The target is a DUF4412 domain-containing protein, and the sequence used here may be just one domain of it.

Target sequence: MALATGIAPARADPRCARLGQPAYSAMRLTSAGGAPATAARVTLDGPRQRIEARGPGEGRLVTLITPEFHAVFLTSAQPAVALRLAPPPATAAPAPQDRREREERSRGQVTFIIELRGVSGQWHAVERNTCRRDGVLLEAWQWQPSPAGGLVLETRQSDIRLARPDPALFQLPAGFRLAEAPPAARP

The site combines a face of beta strands with neighboring loops, including a stretch rich in proline and alanine from Ala86 to Pro94. The binder is a helical miniprotein of 66 residues.

Starting binder: DEVVERLYDIFFFFLSGGDFEGMKKVFKEFVKRHPDDDSDDFKRLAAYISSIFDYLDEFFDDFFDD

A model of the two together, with the target as the first chain:
Amino acid sequence: MALATGIAPARADPRCARLGQPAYSAMRLTSAGGAPATAARVTLDGPRQRIEARGPGEGRLVTLITPEFHAVFLTSAQPAVALRLAPPPATAAPAPQDRREREERSRGQVTFIIELRGVSGQWHAVERNTCRRDGVLLEAWQWQPSPAGGLVLETRQSDIRLARPDPALFQLPAGFRLAEAPPAARP
Amino acid sequence: DEVVERLYDIFFFFLSGGDFEGMKKVFKEFVKRHPDDDSDDFKRLAAYISSIFDYLDEFFDDFFDD
């Protein structure tokens, strides 16, 4: 589950964080509704995450998630401006009363499974996050209701490299300025 | 508002993968199917997401072109 918390994140990616918060980079593939996967290189270090994907032309589309700011920018942008992403409002929608969480453990992995109880009384998995025991995310699967009957959201990470990254990766490049969203996104 | 919470979750899924094209496609579908939702939370979120797309289009001609 891509978590949009209203609390300043102590963890850049919370899905496996209860197991550990290693510093690492990985190739992340995401797919929605069976569409071809989108590839991004991700780098995580504690509360910091960099998500780098192909942009138009020769540019890279970069999202930074840090305690100081969230921003998106294109490396080739002219003028060199990054858009500040306001954190979404905190939501504390009550969990459905027919919700439970369970774990499955295997071969150095832990899968966290969230289930909802349907109208038939049967439990259905709606979220699965498969983690290495050190806290590296391996796979995530999520089902979201939609008017078309459901949207399956999938994440897989490969080419995992444990290493403390250069802190500069979590800062805007030289010459970039932060801009706020247009007036419809209130400060 | 459950619609707003779903849109947040889907938005951050696409953000986590750097897939702004997928985000735009799904966001347009959500807005199309909820034309009468006039809640302040829905309007605010929709404006927030739209501002990201406007920014990308404004600073990069053809950003969302195939």

All structures and effects described here come from calculation, and none has been measured in an experiment. Each step mutates the parent sequence, meaning the best binder so far, and is compared with it.

What happens with Asp9Leu and Phe59Leu together? Asp9, in the binder's first helix, only grazes target Met1 and Gln144, while Phe59, in the third, has no lasting partner.

Result: Predicted binding is greatly reduced, and the binder can no longer be placed reliably. The sparse original contacts do not explain this, and neither mutation can be singled out. The parent sequence stays.

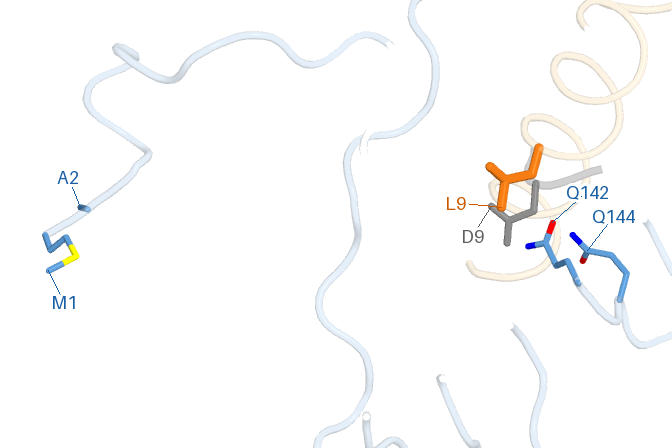
Asp9Leu near target Met1, Gln142 and Gln144, with the old side chain gray, the new one orange and target residues blue. Only one of the repeated predictions is pictured each time, with dashes for its possible hydrogen bonds; the text counts only contacts that most of the models share.

How does Phe63Leu fare? Phe63 lies in the binder's tail loop, against target Pro56 and Leu61.

Result: The mutation is predicted to weaken binding and is dropped. Leu63 keeps Pro56 but trades Leu61 for target Leu74, and neighboring binder phenylalanines pick up contacts. A phenyl ring may fit this nonpolar patch better than a smaller, branched side chain.

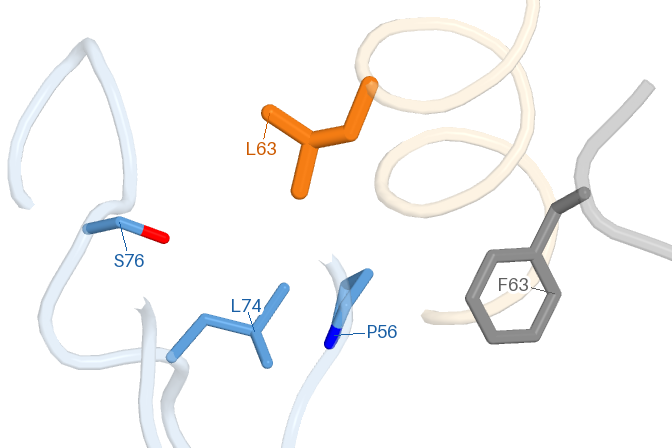
Phe63Leu with target Pro56, Leu74 and Ser76.

What about Tyr8Phe with Phe63Met? Tyr8, in the first helix, rests on target Pro88 and Pro89, and Phe63 on target Pro56 and Leu61.

Result: The pair is strongly disfavored by the calculation, which finds no dependable binding arrangement, and is discarded. Losing the ring at 63 could contribute, but its effect cannot be separated from losing the hydroxyl at 8.

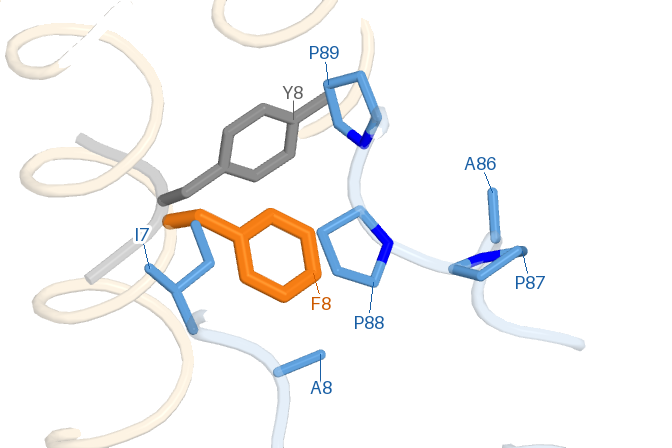
Tyr8Phe beside target Ala86, Pro87, Pro88 and Pro89.

What does Val26Gly do? Val26, in the second helix, makes only glancing contact with target Leu151.

Result: This variant ranks far lower, with no trustworthy model of the complex, so valine stays. Glycine removes the side chain and makes a helix less stable, so the cost may lie in the binder's own fold.

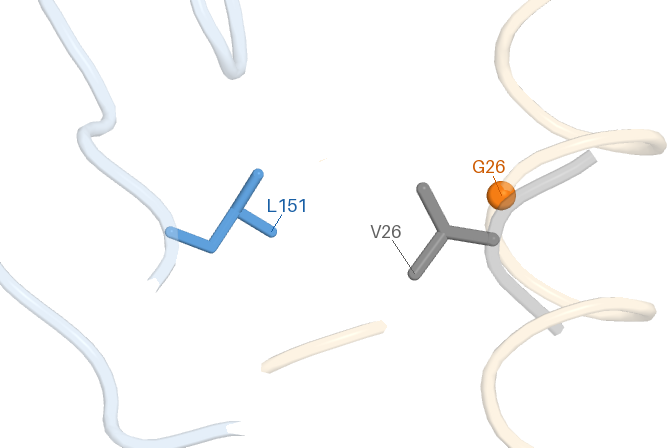
Val26Gly near target Leu151.

What follows from Phe13Asp plus Phe63Arg? Phe13, in the first helix, lies across target Thr30, Ser31, Leu153 and Glu154, while Phe63 covers target Pro56 and Leu61.

Result: The combination is predicted to impair binding severely and is set aside, its placement being uncertain. Both mutations put a charge where a nonpolar ring sat, and Asp13 would be near the target's acidic Glu154. Either or both could be responsible.

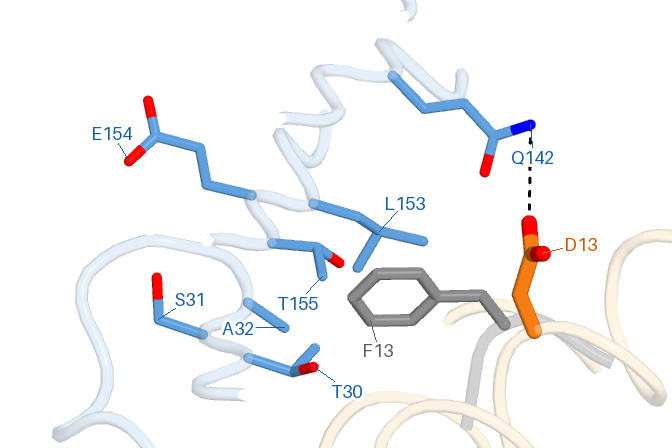
Phe13Asp with target Thr30, Ser31, Leu153 and Glu154.

How does Phe63Tyr compare? It adds a hydroxyl to the ring that meets target Pro56 and Leu61.

Result: Predicted binding is reduced, and the parent sequence is retained. Tyr63 has no stable hold on the target, although binder Ile10 gains contact with target Leu151. Taken with the leucine variant, this suggests that the patch prefers a ring that is wholly nonpolar.

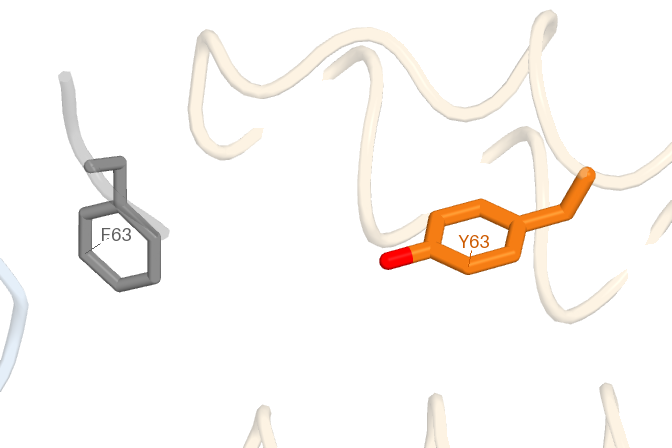
Close-up of the binder at Phe63Tyr.

What is the effect of Phe14Val? Phe14, in the first helix, leans on target Ala32.

Result: The calculation strongly disfavors valine and cannot settle on a bound position, so Phe14 stays. Valine is shorter and less suited to helices, and may fail both to reach Ala32 and to support the local structure.

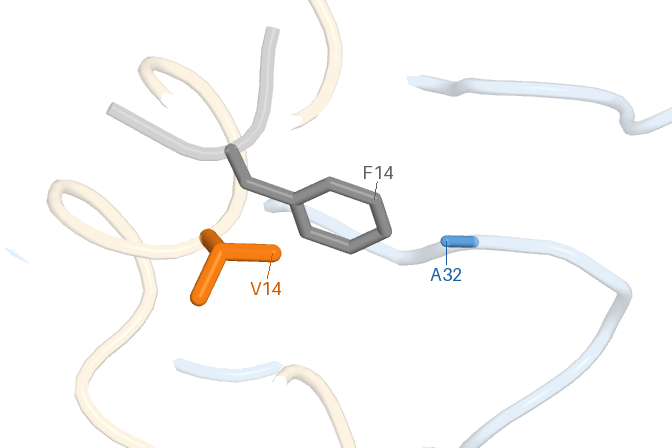
Phe14Val beside target Ala32.

What happens with Phe13Tyr and Phe14Trp? The existing rings cover target Thr30, Ser31, Leu153 and Glu154 from position 13, and target Ala32 from position 14.

Result: The pair ranks far lower, yields no reliable complex and is not kept. Both replacements are larger and add a polar group, so aromatic character alone seems insufficient, though their separate effects are unknown.

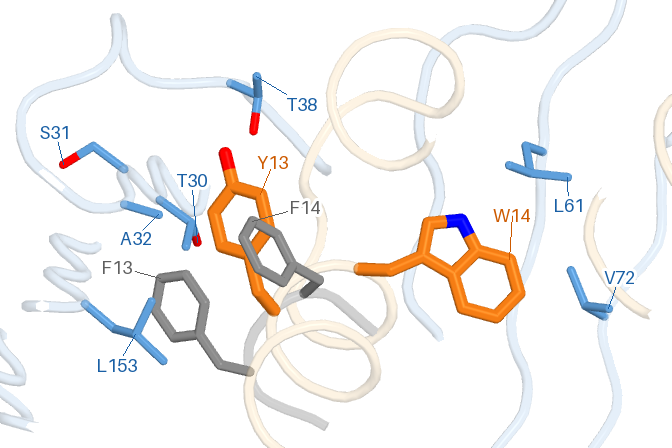
Phe13Tyr and Phe14Trp with target Thr30, Ser31, Ala32 and Leu153.

What comes of Arg33Asp? Arg33, in the second helix, touches target Pro147.

Result: The charge reversal is predicted to improve binding and enters the parent sequence. Asp33 still touches Pro147, and binder Phe60 gains contact with target Pro56. No new charge pairing appears, so the local contacts leave the gain unexplained.

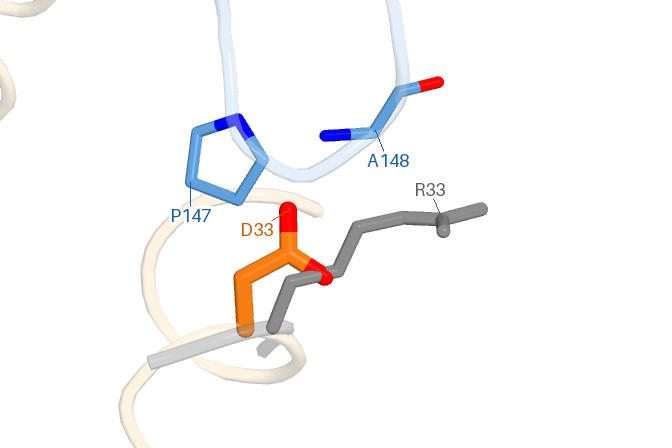
Arg33Asp near target Pro147 and Ala148.

How do Val4Ala and Asp9Arg fare together? In the first helix, Val4 has no regular partner, and Asp9 brushes the target's Met1, Ala4 and Gln144.

Result: Predicted binding is improved, and both mutations are carried forward. Binder Ala4 lightly touches target Thr91. Arg9 forms a salt bridge with target Glu127 and lies against Gln144, although it also approaches the target's positively charged Arg15 and Arg99. The salt bridge is a plausible cause, but the whole binder shifts, gaining and losing contacts elsewhere, and neither mutation is tested alone.

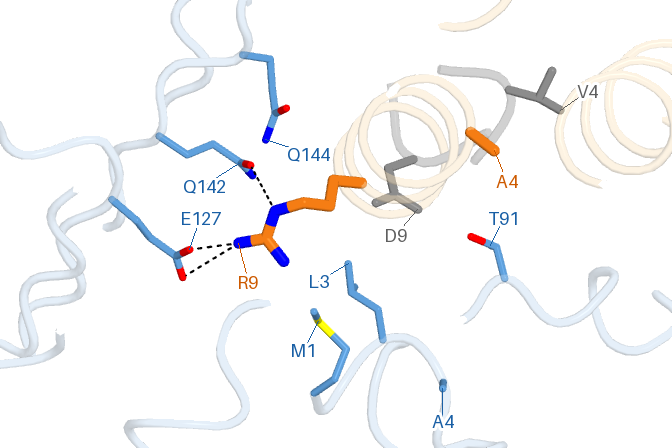
Val4Ala and Asp9Arg with target Thr91, Glu127 and Gln144.

What about Glu5Tyr with Tyr8Gln? In the first helix, Glu5 now meets target Ala93, and Tyr8 meets target Pro88 and Thr91.

Result: The pair is predicted to strengthen binding and joins the parent sequence. Tyr5 spans Ala93 and target Pro94, while Gln8 leaves Pro88 and hydrogen bonds to Thr91. Binder Arg6 gains a hydrogen bond to target Gln144, and Arg9 loses touch with Gln144 but also moves clear of target Arg99. Better polar pairing and less repulsion may both help, with the credit undivided between the mutations.

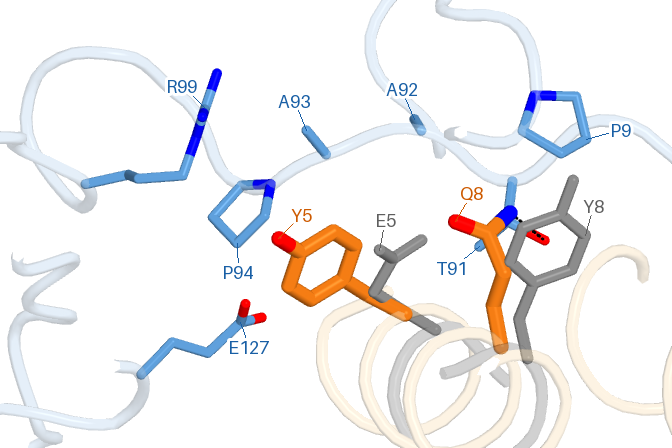
Glu5Tyr and Tyr8Gln with target Thr91, Ala93 and Pro94.

What does Glu29Lys do? Glu29, in the second helix, makes no consistent contact with the target.

Result: Predicted binding is essentially unchanged, and the parent sequence stands. Lys29 finds no partner either, which probably explains why its charge matters so little.

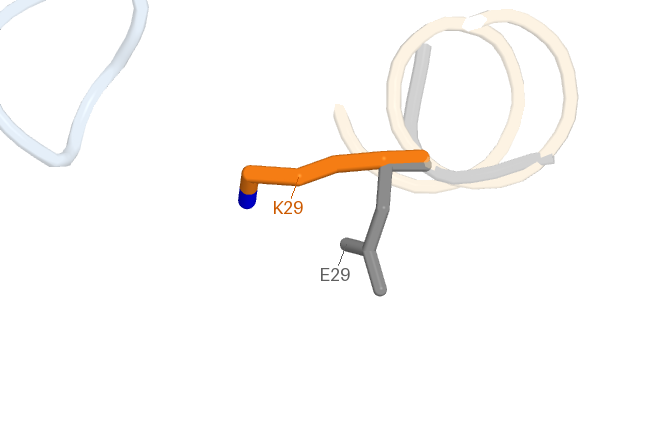
Close-up of the binder at Glu29Lys.

What is the effect of Phe11Tyr? Phe11, in the first helix, sits against target Pro88.

Result: The variant ranks about level and is not adopted. Tyr11 keeps the Pro88 contact, suggesting there is room for a hydroxyl but little use for it. Binder Arg6 exchanges its hydrogen bonds to target Gln144 and Pro145 for a backbone hydrogen bond with Gln144.

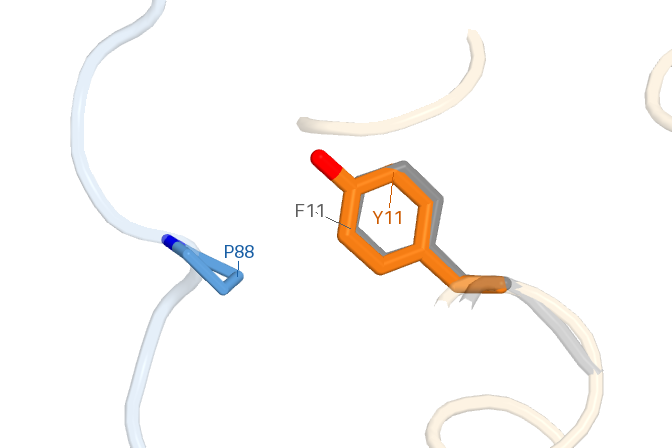
Phe11Tyr beside target Pro88.

What follows from Tyr5Arg plus Tyr55Arg? Tyr5 covers target Ala93 and Pro94. Tyr55, in the third helix, contacts target Leu83 and Pro182 and hydrogen bonds to the target backbone at Glu180.

Result: The calculation has no clear preference, so both tyrosines remain. Arg5 keeps only Ala93, while Arg55 keeps Leu83 and hydrogen bonds to the backbone of target Arg84. Elsewhere, binder Arg6 loses hydrogen bonds, but binder His34 reaches target Pro147 and binder Asp41 bonds to the backbone of target Ala92. The gains and losses may cancel.

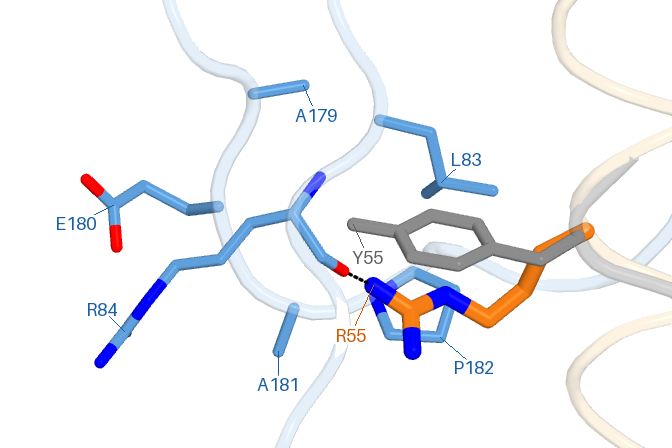
Tyr55Arg with target Leu83, Arg84, Glu180 and Pro182.

How do Leu45Met and Tyr55Glu compare? Leu45, in the third helix, touches target Pro89, and Tyr55 engages target Leu83, Pro182 and the Glu180 backbone.

Result: Predicted binding stays about the same, and neither mutation is kept. Met45 retains Pro89, and Glu55 retains Leu83 and Pro182 without the hydrogen bond. Binder Gln8 adds a hydrogen bond to the Pro89 backbone, and binder Phe63 reaches target Leu74. Position 55 appears to accept either charge, perhaps because each side chain's carbon stem can still lie along Leu83.

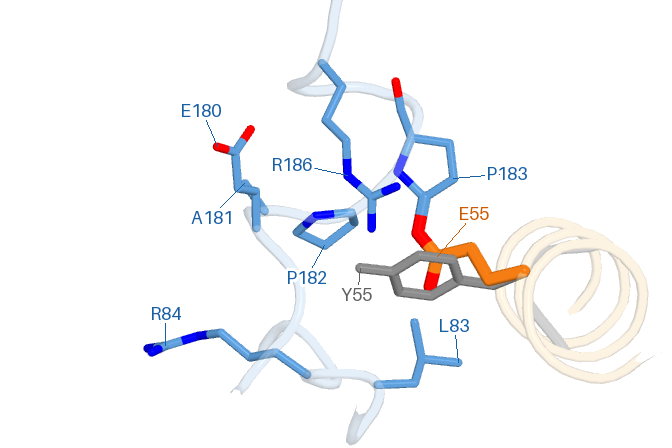
Tyr55Glu with target Leu83, Glu180 and Pro182.

The best design overall carries Val4Ala, Glu5Tyr, Tyr8Gln, Asp9Arg and Arg33Asp. It ranks far higher than the starting binder in predicted binding, and its interface is modelled with confidence.

Final binder: DEVAYRLQRIFFFFLSGGDFEGMKKVFKEFVKDHPDDDSDDFKRLAAYISSIFDYLDEFFDDFFDD

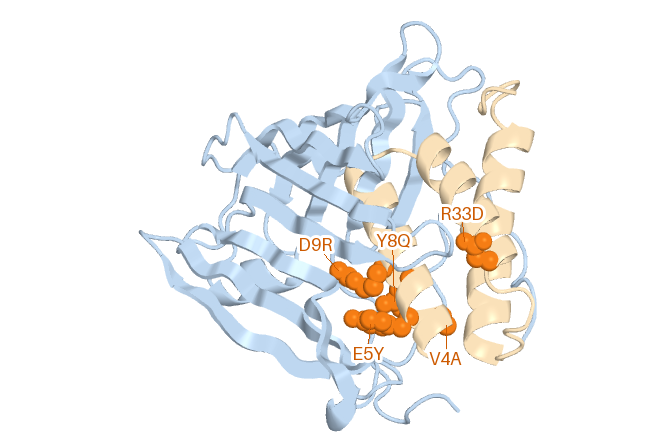
The final complex, with the target pale blue, the binder pale orange and side chains that differ from the start as orange spheres.

What does this target want from a binder? The predictions favor nonpolar coverage of its strands: binder Phe13 over target Thr30 and Leu153, Phe14 against Ala32, and Phe63 on Leu61, with binder Val26 near target Leu151. Binder Phe20 also covers target Leu61 and Val72, and binder Phe12 and Tyr48 line the proline-rich loop, though these three are never varied.

Around that core, the predictions favor polar side chains with partners, namely binder Arg9 with target Glu127 and binder Gln8 with target Thr91. Each arrives in a pair, with Ala4 and Tyr5 respectively. Aspartate is preferred to arginine at binder position 33, while positions 5, 11, 29, 45 and 55 appear tolerant of the alternatives tried.

The calculations argue against glycine at binder position 26, valine at 14, and leucine or tyrosine at 63. On the evidence of paired mutations only, they also discourage placing charges at 13 and 63 or enlarging the rings at 13 and 14.